Side-chain chemistry of a minibinder for an SDR family oxidoreductase

How does a small protein grip a surface made mostly of loops, where hydrophobic side chains lie among charged groups and exposed backbone? That is the problem posed by this site on an SDR family oxidoreductase from Pseudomonadota. Every structure and outcome here is a computed prediction, untested by experiment.

Target sequence: MRGILIIGAERGLGLGLAQALASEGWNVTGTARYGADTTALEKVARVAHVDVTRADQIEALRREIDRSFDVIFLVAGIFGPLHNSVVEATDAEFADIMLTNCFGPIRLAHRLLDRLKPHGTIAVMSSHRGSITLNTEPGLKLDLYRVSKAGLNMLARTLHADHPDLTVLSIHPGWAATTMGTLDGTVEAEISVEESVKGMVDVLKAHIGTGKNLYLDWRGRSLPW

Starting binder sequence: MYVKVSKRKGRRLLRKFGITESSIDIFEEVLIEFAKENGGIVTDEAVYLRSGDDLIKVMQMAKAAMPPEDKEHFDKFFQKHMKQ

Predicted starting complex, target first:
């Protein structure tokens, strides 16, 4: 029976992943930030706590975990300020999105490598907006988000380069129906959480243990770095 | 596949966050005009955009047209609702 640790499982895509994998018989551990509502997660997973932006909490999580996993999936992330402009960003705005989307998740992965089974898998919730190749559209103001996901991709690649026996996956989940995707029912998103989650579970199962470093969307299609 | 935006629910949600009626009108006008210019569909009840990125563009354009006090409220609305 496979075990997974999902970082950022309290809601949205992370909770969906926890639910889907538990229903397939996986042993799921999911994290939430301290103070978050974990009622739904508790039904399907062992709950632990972490904020990826807090080094002290990452170390506390590491000490709390007393098992090894086949997969660690880093889901936590933010979109950043609406302006999403390198010209308009404050230092605090830039630091926040880079810490949350890039630095925090990857340092957690590094600190928990000894909680990953040999030939284990690291998956990160990336975005097609992290592709340097694809993101040439003029007039799209997504500077901070793009750089945060490109940085995440780069650090995932160096993690694999330093640990070539591991599988490292950067996964674009699509624009799924989360709280933002629906705006409390105002918006119907491009895909459902269920569609994104099913696709990502299929991607994960297709590539576990391969030793590859891949950049894929939720349909299993390759994305250019 | 389209991203559908309910006009009525959108107005109600923005009003709940303290955004003025004039700025809600600006948002709806920008949304409608963007859809017409960018391959979307406008009906009496909803606006259909080609992608989630188009919705982000609409929000950015609408905020740029709002008075300063409503910009701040709109930023708070966005931050509360925009999660990965």

The 84-residue binder lays its first strand along target residues 186 to 190, with its first helix nearby. Its third and fourth helices meet the target loop containing Phe79 and Leu82. Changes are always made in the binder, and target residues are marked as such.

Problem 1. Leu13, in the binder's first helix, rests against target Leu183. What is the effect of glutamine in place of Leu13?

Solution. The variant is about level with the start and is not kept. Gln13 only grazes target Asp184 and Thr186, suggesting that the leucine contact matters little in this setting.

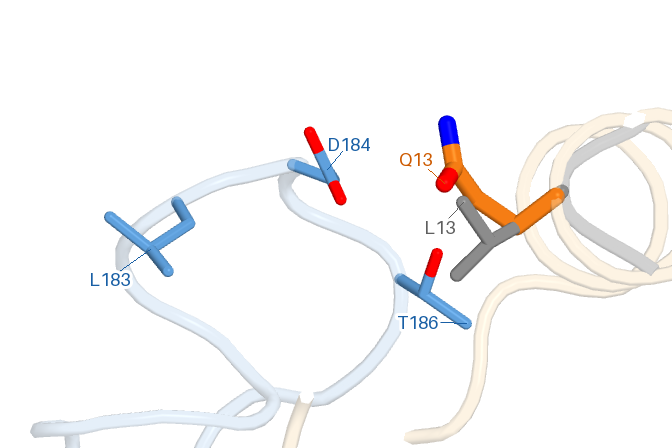
Glutamine (orange) in place of Leu13 (gray), with target Leu183, Asp184 and Thr186 in blue. Dashes in these pictures mark polar contacts in a single prediction; only those that persist from model to model count as bonds in the text.

Problem 2. His81, in the fourth helix, also touches target Leu183. How does leucine in place of His81 fare?

Solution. It is superior by the score and becomes the best design so far. Leu81 contacts both Leu183 and Val187 of the target, and a nonpolar side chain probably suits that pair better than a polar ring. Elsewhere, Val3 reaches target Ala189, Leu13 meets target Thr186, and Lys9 hydrogen-bonds to the backbone of target Asp184.

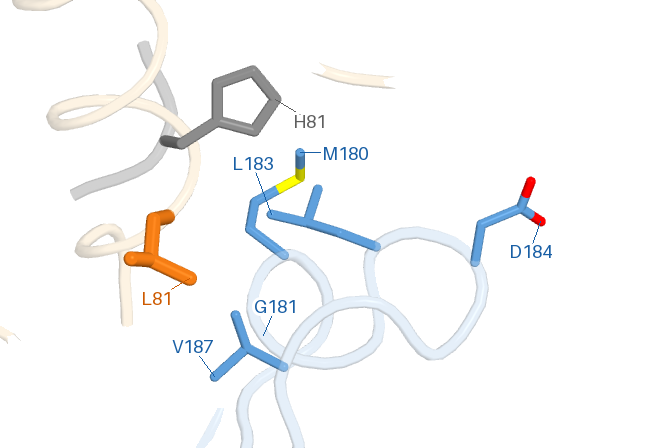
Leucine in place of His81, near target Met180, Leu183 and Val187.

Problem 3. Met59, in the third helix, touches target Leu82, while Phe78, in the fourth, touches target Phe79 and Leu82. What follows from tyrosine in place of Met59 and isoleucine in place of Phe78?

Solution. The pair is far inferior by the score and is dropped. No reliable bound arrangement emerges. Both changes may disturb the fit around target Leu82, but their effects cannot be separated.

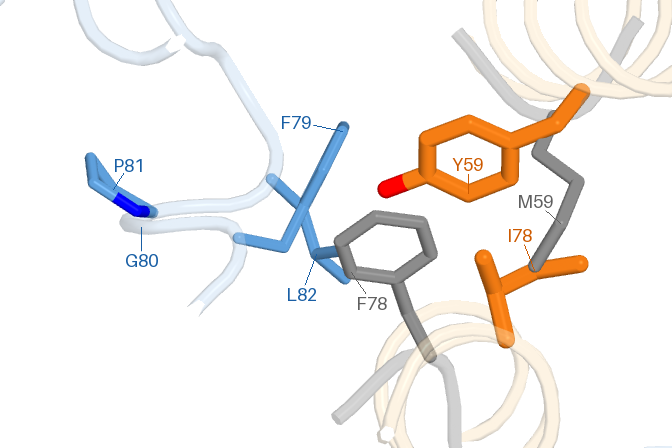
Tyrosine in place of Met59 and isoleucine in place of Phe78, beside target Phe79 and Leu82.

Problem 4. Binder Leu13 contacts target Leu183 and Thr186, and Ile56, in the third helix, contacts target Phe79 and Leu140. What about phenylalanine in place of Leu13 with lysine in place of Ile56?

Solution. These changes are predicted to destabilize the complex greatly, and neither is kept. The binder's placement is uncertain. A charge among hydrophobic neighbors may be costly, though the bulkier Phe13 could also contribute.

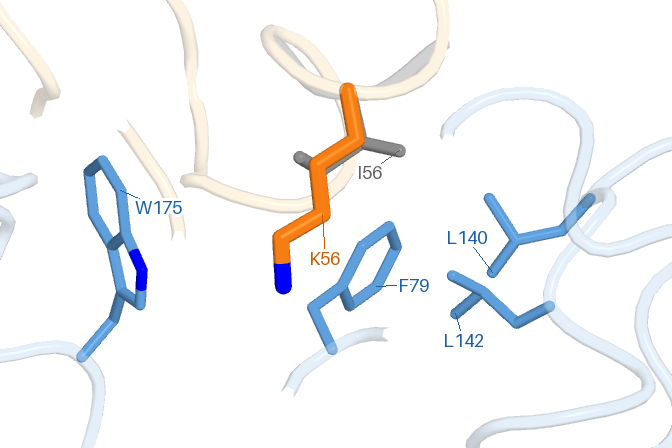
Lysine in place of Ile56, among target Phe79, Leu140, Leu142 and Trp175.

Problem 5. Ile56 lies against target Phe79 and Leu140, and Met59 against target Leu82. How do glutamate in place of Ile56 and isoleucine in place of Met59 perform?

Solution. Far inferior by the score, this variant is set aside. Its contacts cannot be read with confidence. Burying a carboxylate is a plausible penalty, as is putting a beta-branched residue at position 59.

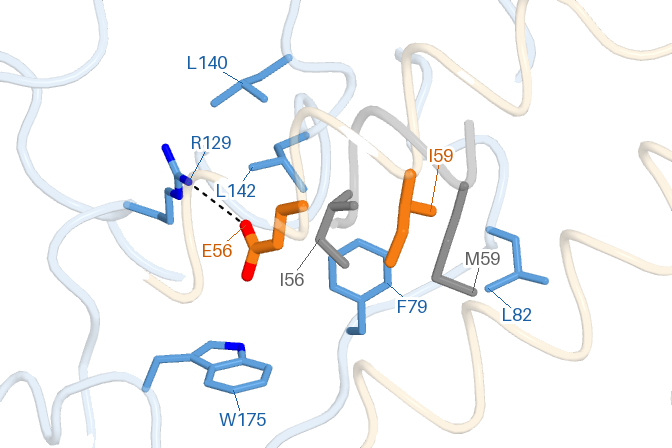
Glutamate in place of Ile56 and isoleucine in place of Met59, with target Phe79, Leu82 and Leu140.

Problem 6. Val5, in the first strand, just brushes target Thr186 and Val187, while Phe78 meets target Phe79 and Leu82. What happens with tyrosine in place of Val5 and arginine in place of Phe78?

Solution. A large destabilization is predicted, so both are discarded. The binder has no dependable modelled position. Arginine probably suits the hydrophobic patch poorly, although this trial does not isolate it.

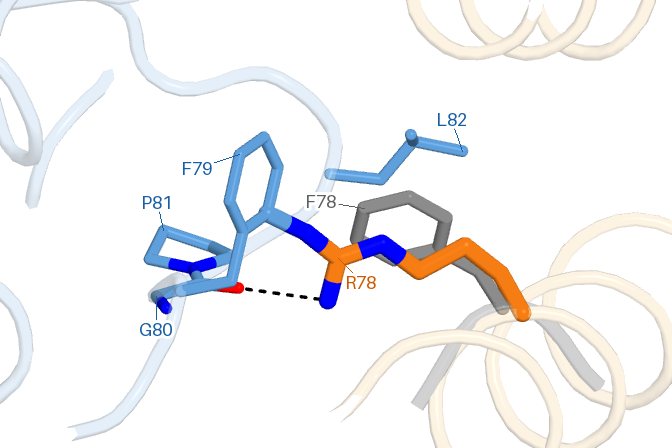
Arginine in place of Phe78, beside target Phe79, Pro81 and Leu82.

Problem 7. Met82, in the fourth helix, leans on target Phe79. What does histidine in place of Met82 do?

Solution. The result is inferior by the score, and methionine stays. His82 still touches target Phe79, but Val3 leaves target Ala189 and Gln84 loses its backbone hydrogen bond to target Arg11. A rigid, polar ring may adapt less well than methionine.

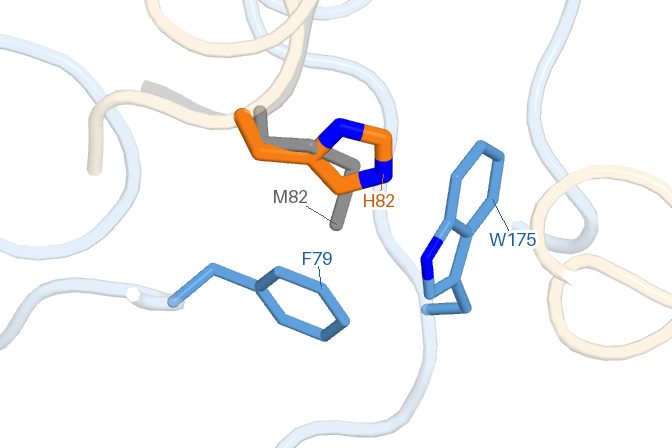
Histidine in place of Met82, with target Phe79 and Trp175.

Problem 8. Ile56 sits against target Phe79 and Leu140. How does tyrosine in place of Ile56 compare?

Solution. It is predicted to destabilize the complex and is not adopted. Tyr56 touches target Phe79, Leu82 and Leu142 and hydrogen-bonds to the backbone of target Leu82 and Lys141. It gives up target Leu140, and Val3 loses target Ala189. The contacts alone do not explain the result, though the ring may be too bulky.

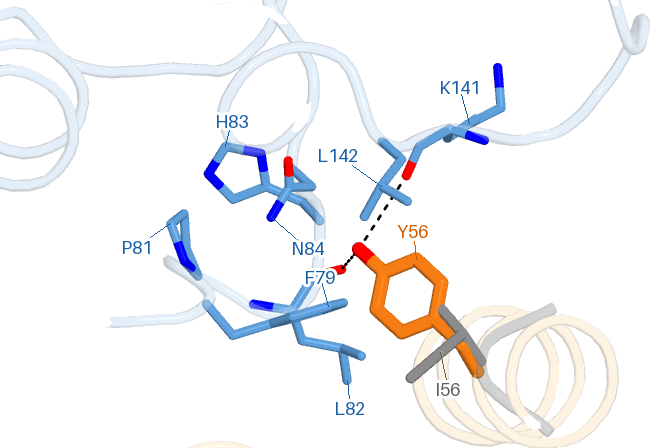
Tyrosine in place of Ile56, among target Phe79, Leu82, Lys141 and Leu142.

Problem 9. Asp53, in the third helix, forms a salt bridge with target Arg129 and touches target Leu140. What comes of isoleucine in place of Asp53?

Solution. The score hardly moves, and aspartate is retained. Ile53 contacts target Leu140 and Leu142, while Val3 loses target Ala189. New hydrophobic contact may roughly repay the missing salt bridge.

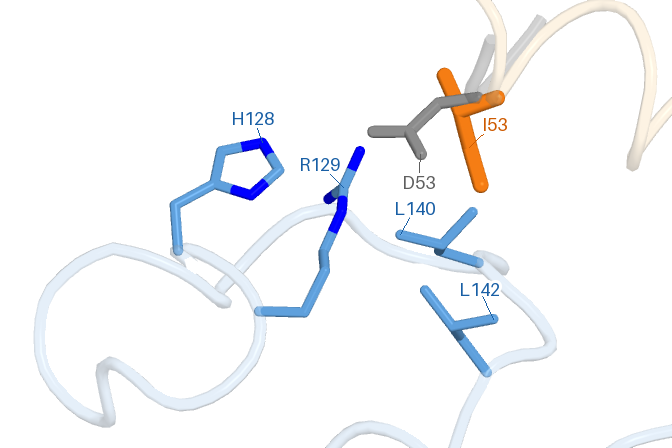
Isoleucine in place of Asp53, near target Arg129, Leu140 and Leu142.

Problem 10. Phe78 rests on target Phe79 and Leu82. What is the effect of glutamate in place of Phe78?

Solution. The variant is far inferior by the score and is rejected. No trustworthy binding geometry is found. This single change suggests that the patch needs nonpolar cover, which a carboxylate cannot supply.

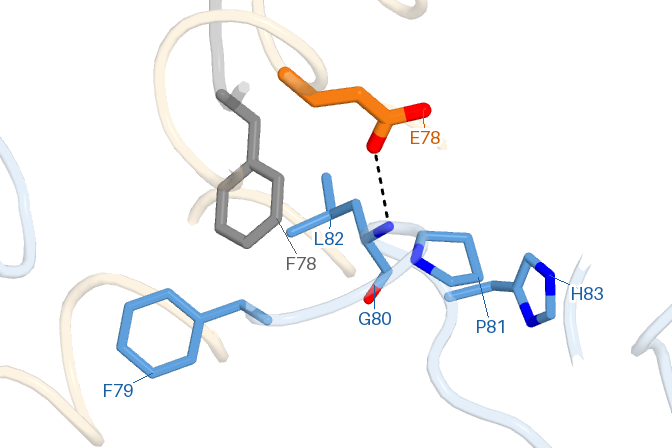
Glutamate in place of Phe78, beside target Phe79, Pro81 and Leu82.

Problem 11. Lys63, in the third helix, touches target Leu82, while Lys80, in the fourth, has no consistent target partner. How do tyrosine in place of Lys63 and glutamate in place of Lys80 fare?

Solution. Together they are predicted to stabilize the complex, and both enter the best design so far. Tyr63 lies on target Leu82, and Glu80 skims target Thr179 and Thr182. Asp75 gains a hydrogen bond to the backbone of target Leu82, and Gln84 shifts its backbone hydrogen bond from target Arg11 to target Leu13. The ring may cover the leucine better than lysine does, but neither change can be credited alone.

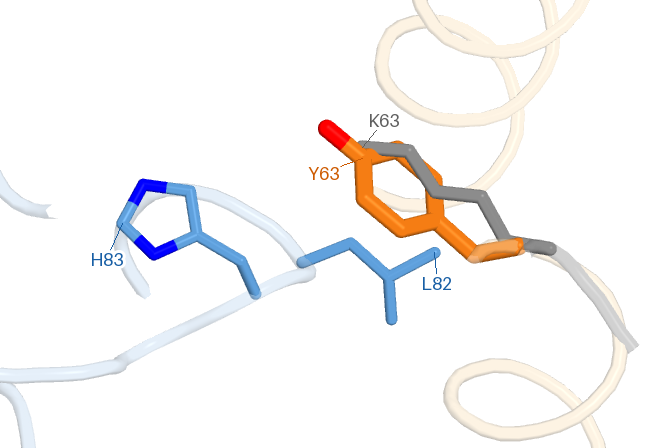
Tyrosine in place of Lys63, with target Leu82 and His83.

Problem 12. Phe78 now contacts target Phe79, Pro81 and Leu82. What happens with leucine in place of Phe78?

Solution. The change is predicted to destabilize the complex greatly, so phenylalanine stays. Leu78 holds only target Leu82. Although Gln79 gains contact with target Gly80 and Pro81, Leu81 loses target Val187 and Met82 loses target Trp175. Hydrophobicity alone seems insufficient, and a need for the broad aromatic ring would fit the isoleucine, arginine and glutamate variants too.

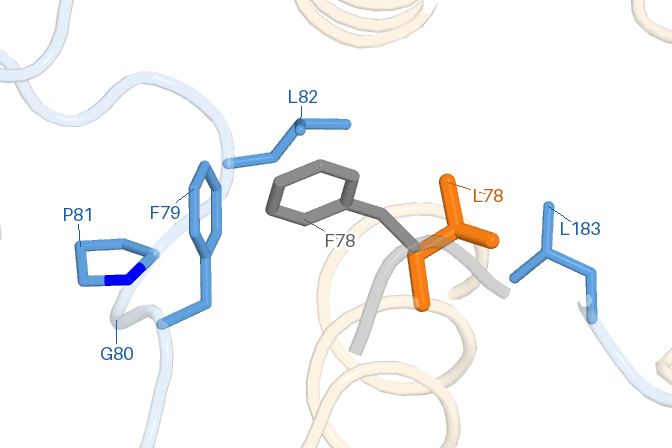
Leucine in place of Phe78, near target Phe79, Pro81, Leu82 and Leu183.

Problem 13. Lys4, in the first strand, lies against target Glu188, making a backbone hydrogen bond and a salt bridge. What does glutamine in place of Lys4 do?

Solution. The two designs are comparable by the score, and lysine remains. Gln4 preserves the packing and backbone bond, so the salt bridge appears dispensable.

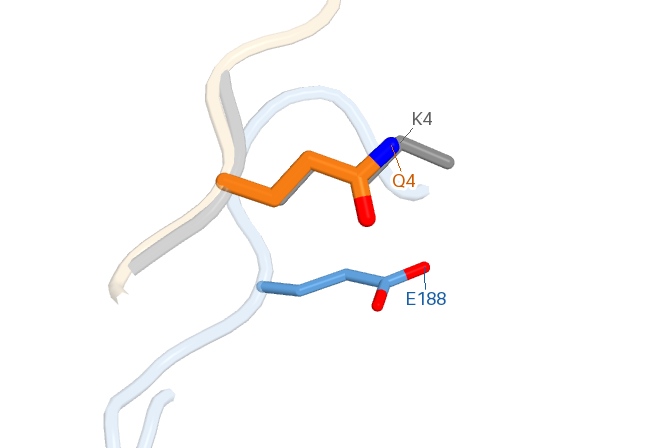
Glutamine in place of Lys4, beside target Glu188.

Problem 14. Leu81 touches target Leu183 and Val187. How does glutamine in place of Leu81 perform?

Solution. It is inferior by the score and is not carried forward. Gln81 makes only glancing contact with target Thr179 and Met180. Binder Ser6 and Leu13 lose their packing against target Thr186, and Lys9 loses its bond to target Asp184. As with histidine, a polar residue seems to hold this loop less well.

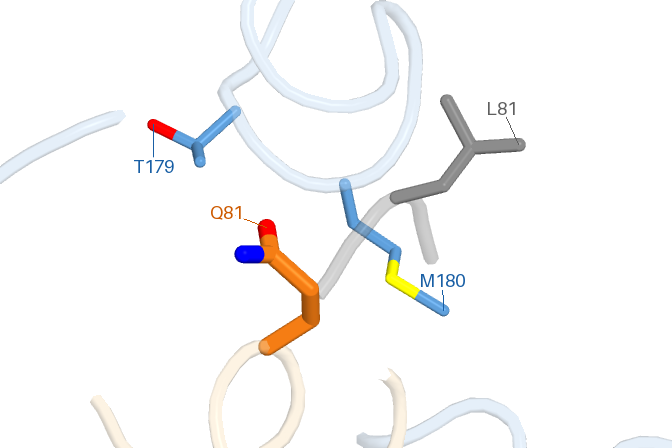
Glutamine in place of Leu81, with the old binder overlaid on the new pose, near target Thr179 and Met180.

Problem 15. Gly52, in the third helix, hydrogen-bonds through its backbone to target Glu190. What follows from serine in place of Gly52?

Solution. Predicted stability is essentially unchanged, and glycine stays. Ser52 keeps that bond, adds another to target Glu190 and touches target Trp175. The contacts do not explain why these additions bring no gain.

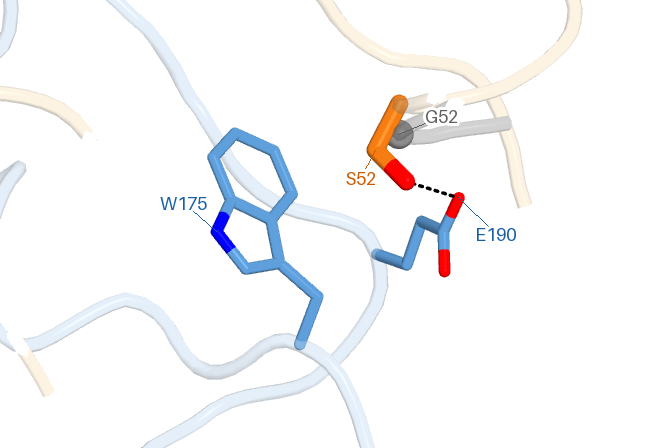
Serine in place of Gly52, with target Trp175 and Glu190.

Problem 16. In the best design so far, binder Leu13 touches target Leu183 and Thr186. What does glutamine in place of Leu13 do in this background?

Solution. Here it is superior by the score and is kept. Gln13 settles against target Leu183, and so do binder Phe17, Phe77 and Glu80. Since the same change is neutral in the first trial, its value probably depends on the changes adopted in between.

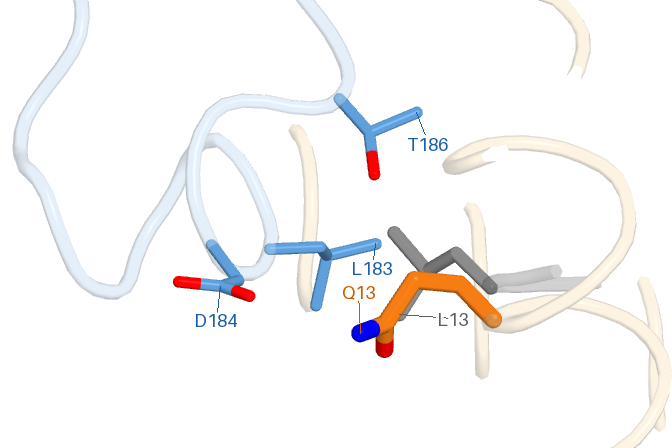
Glutamine in place of Leu13, beside target Leu183, Asp184 and Thr186.

Problem 17. Val5 lightly touches target Thr186 and Val187, and Glu80 rests on target Leu183. What about methionine in place of Val5 with aspartate in place of Glu80?

Solution. The pair is predicted to destabilize the complex and is dropped. Met5 sits more fully against target Thr186 and Val187, but Asp80 only grazes target Thr179, Thr182 and Leu183, and Phe77 loses target Leu183. Reduced cover of that leucine may be the cost, though either change could be responsible.

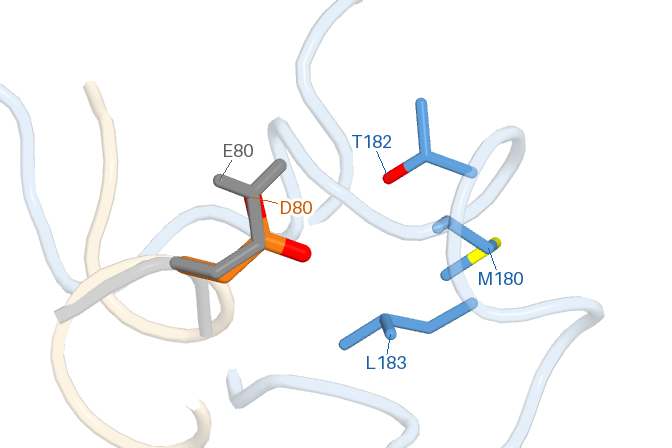
Aspartate in place of Glu80, near target Met180, Thr182 and Leu183.

Problem 18. In the third helix, Leu55 touches target Val187 and Met59 touches target Leu82. How does tryptophan in place of both Leu55 and Met59 fare?

Solution. It is far inferior by the score, and neither change is kept. Each tryptophan retains its position's old partner and also reaches target Leu183. Despite some added contacts elsewhere, Phe17 loses target Leu183 and Lys9 loses its bond to target Asp184. Two large rings may crowd the interface.

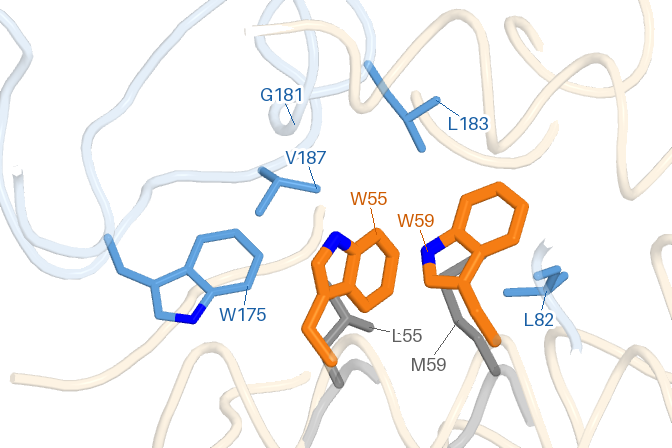
Tryptophan in place of Leu55 and Met59, among target Leu82, Trp175, Leu183 and Val187.

The best design overall has glutamine in place of Leu13, tyrosine in place of Lys63, glutamate in place of Lys80 and leucine in place of His81. It is far superior to the start by the score, and its interface is predicted with confidence.

Final binder sequence: MYVKVSKRKGRRQLRKFGITESSIDIFEEVLIEFAKENGGIVTDEAVYLRSGDDLIKVMQMAYAAMPPEDKEHFDKFFQELMKQ

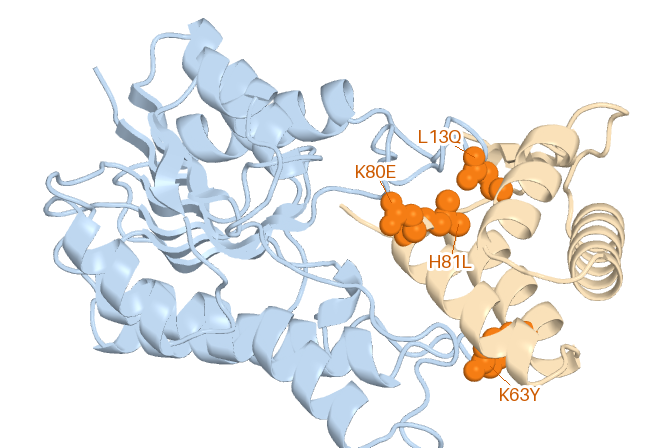
The final complex, with the target pale blue, the binder pale orange and side chains that differ from the start as orange spheres.

The predictions favor a binder that covers two hydrophobic patches with well-fitted side chains. Around target Phe79 and Leu82, they favor the aromatic Phe78, the compact Ile56 and the flexible Met82, with Met59 and Tyr63 alongside. Around target Leu183 and Val187, they favor a nonpolar Leu81, accompanied by Leu55 and, in the final setting, Gln13. Tyr63 and Glu80 are supported only as a pair.

Backbone hydrogen bonds from Lys4 and Ser6 to target Glu188 and Thr186 align the first strand. The salt bridges at binder positions 4 and 53 can each be replaced with little predicted effect, and position 52 accepts glycine or serine. The predictions disfavor smaller or charged residues at binder position 78, polar ones at 81, histidine at 82 and tyrosine at 56. Paired changes also caution against charge at 56 and large rings at 55 and 59. Added contacts alone do not reliably improve predicted binding.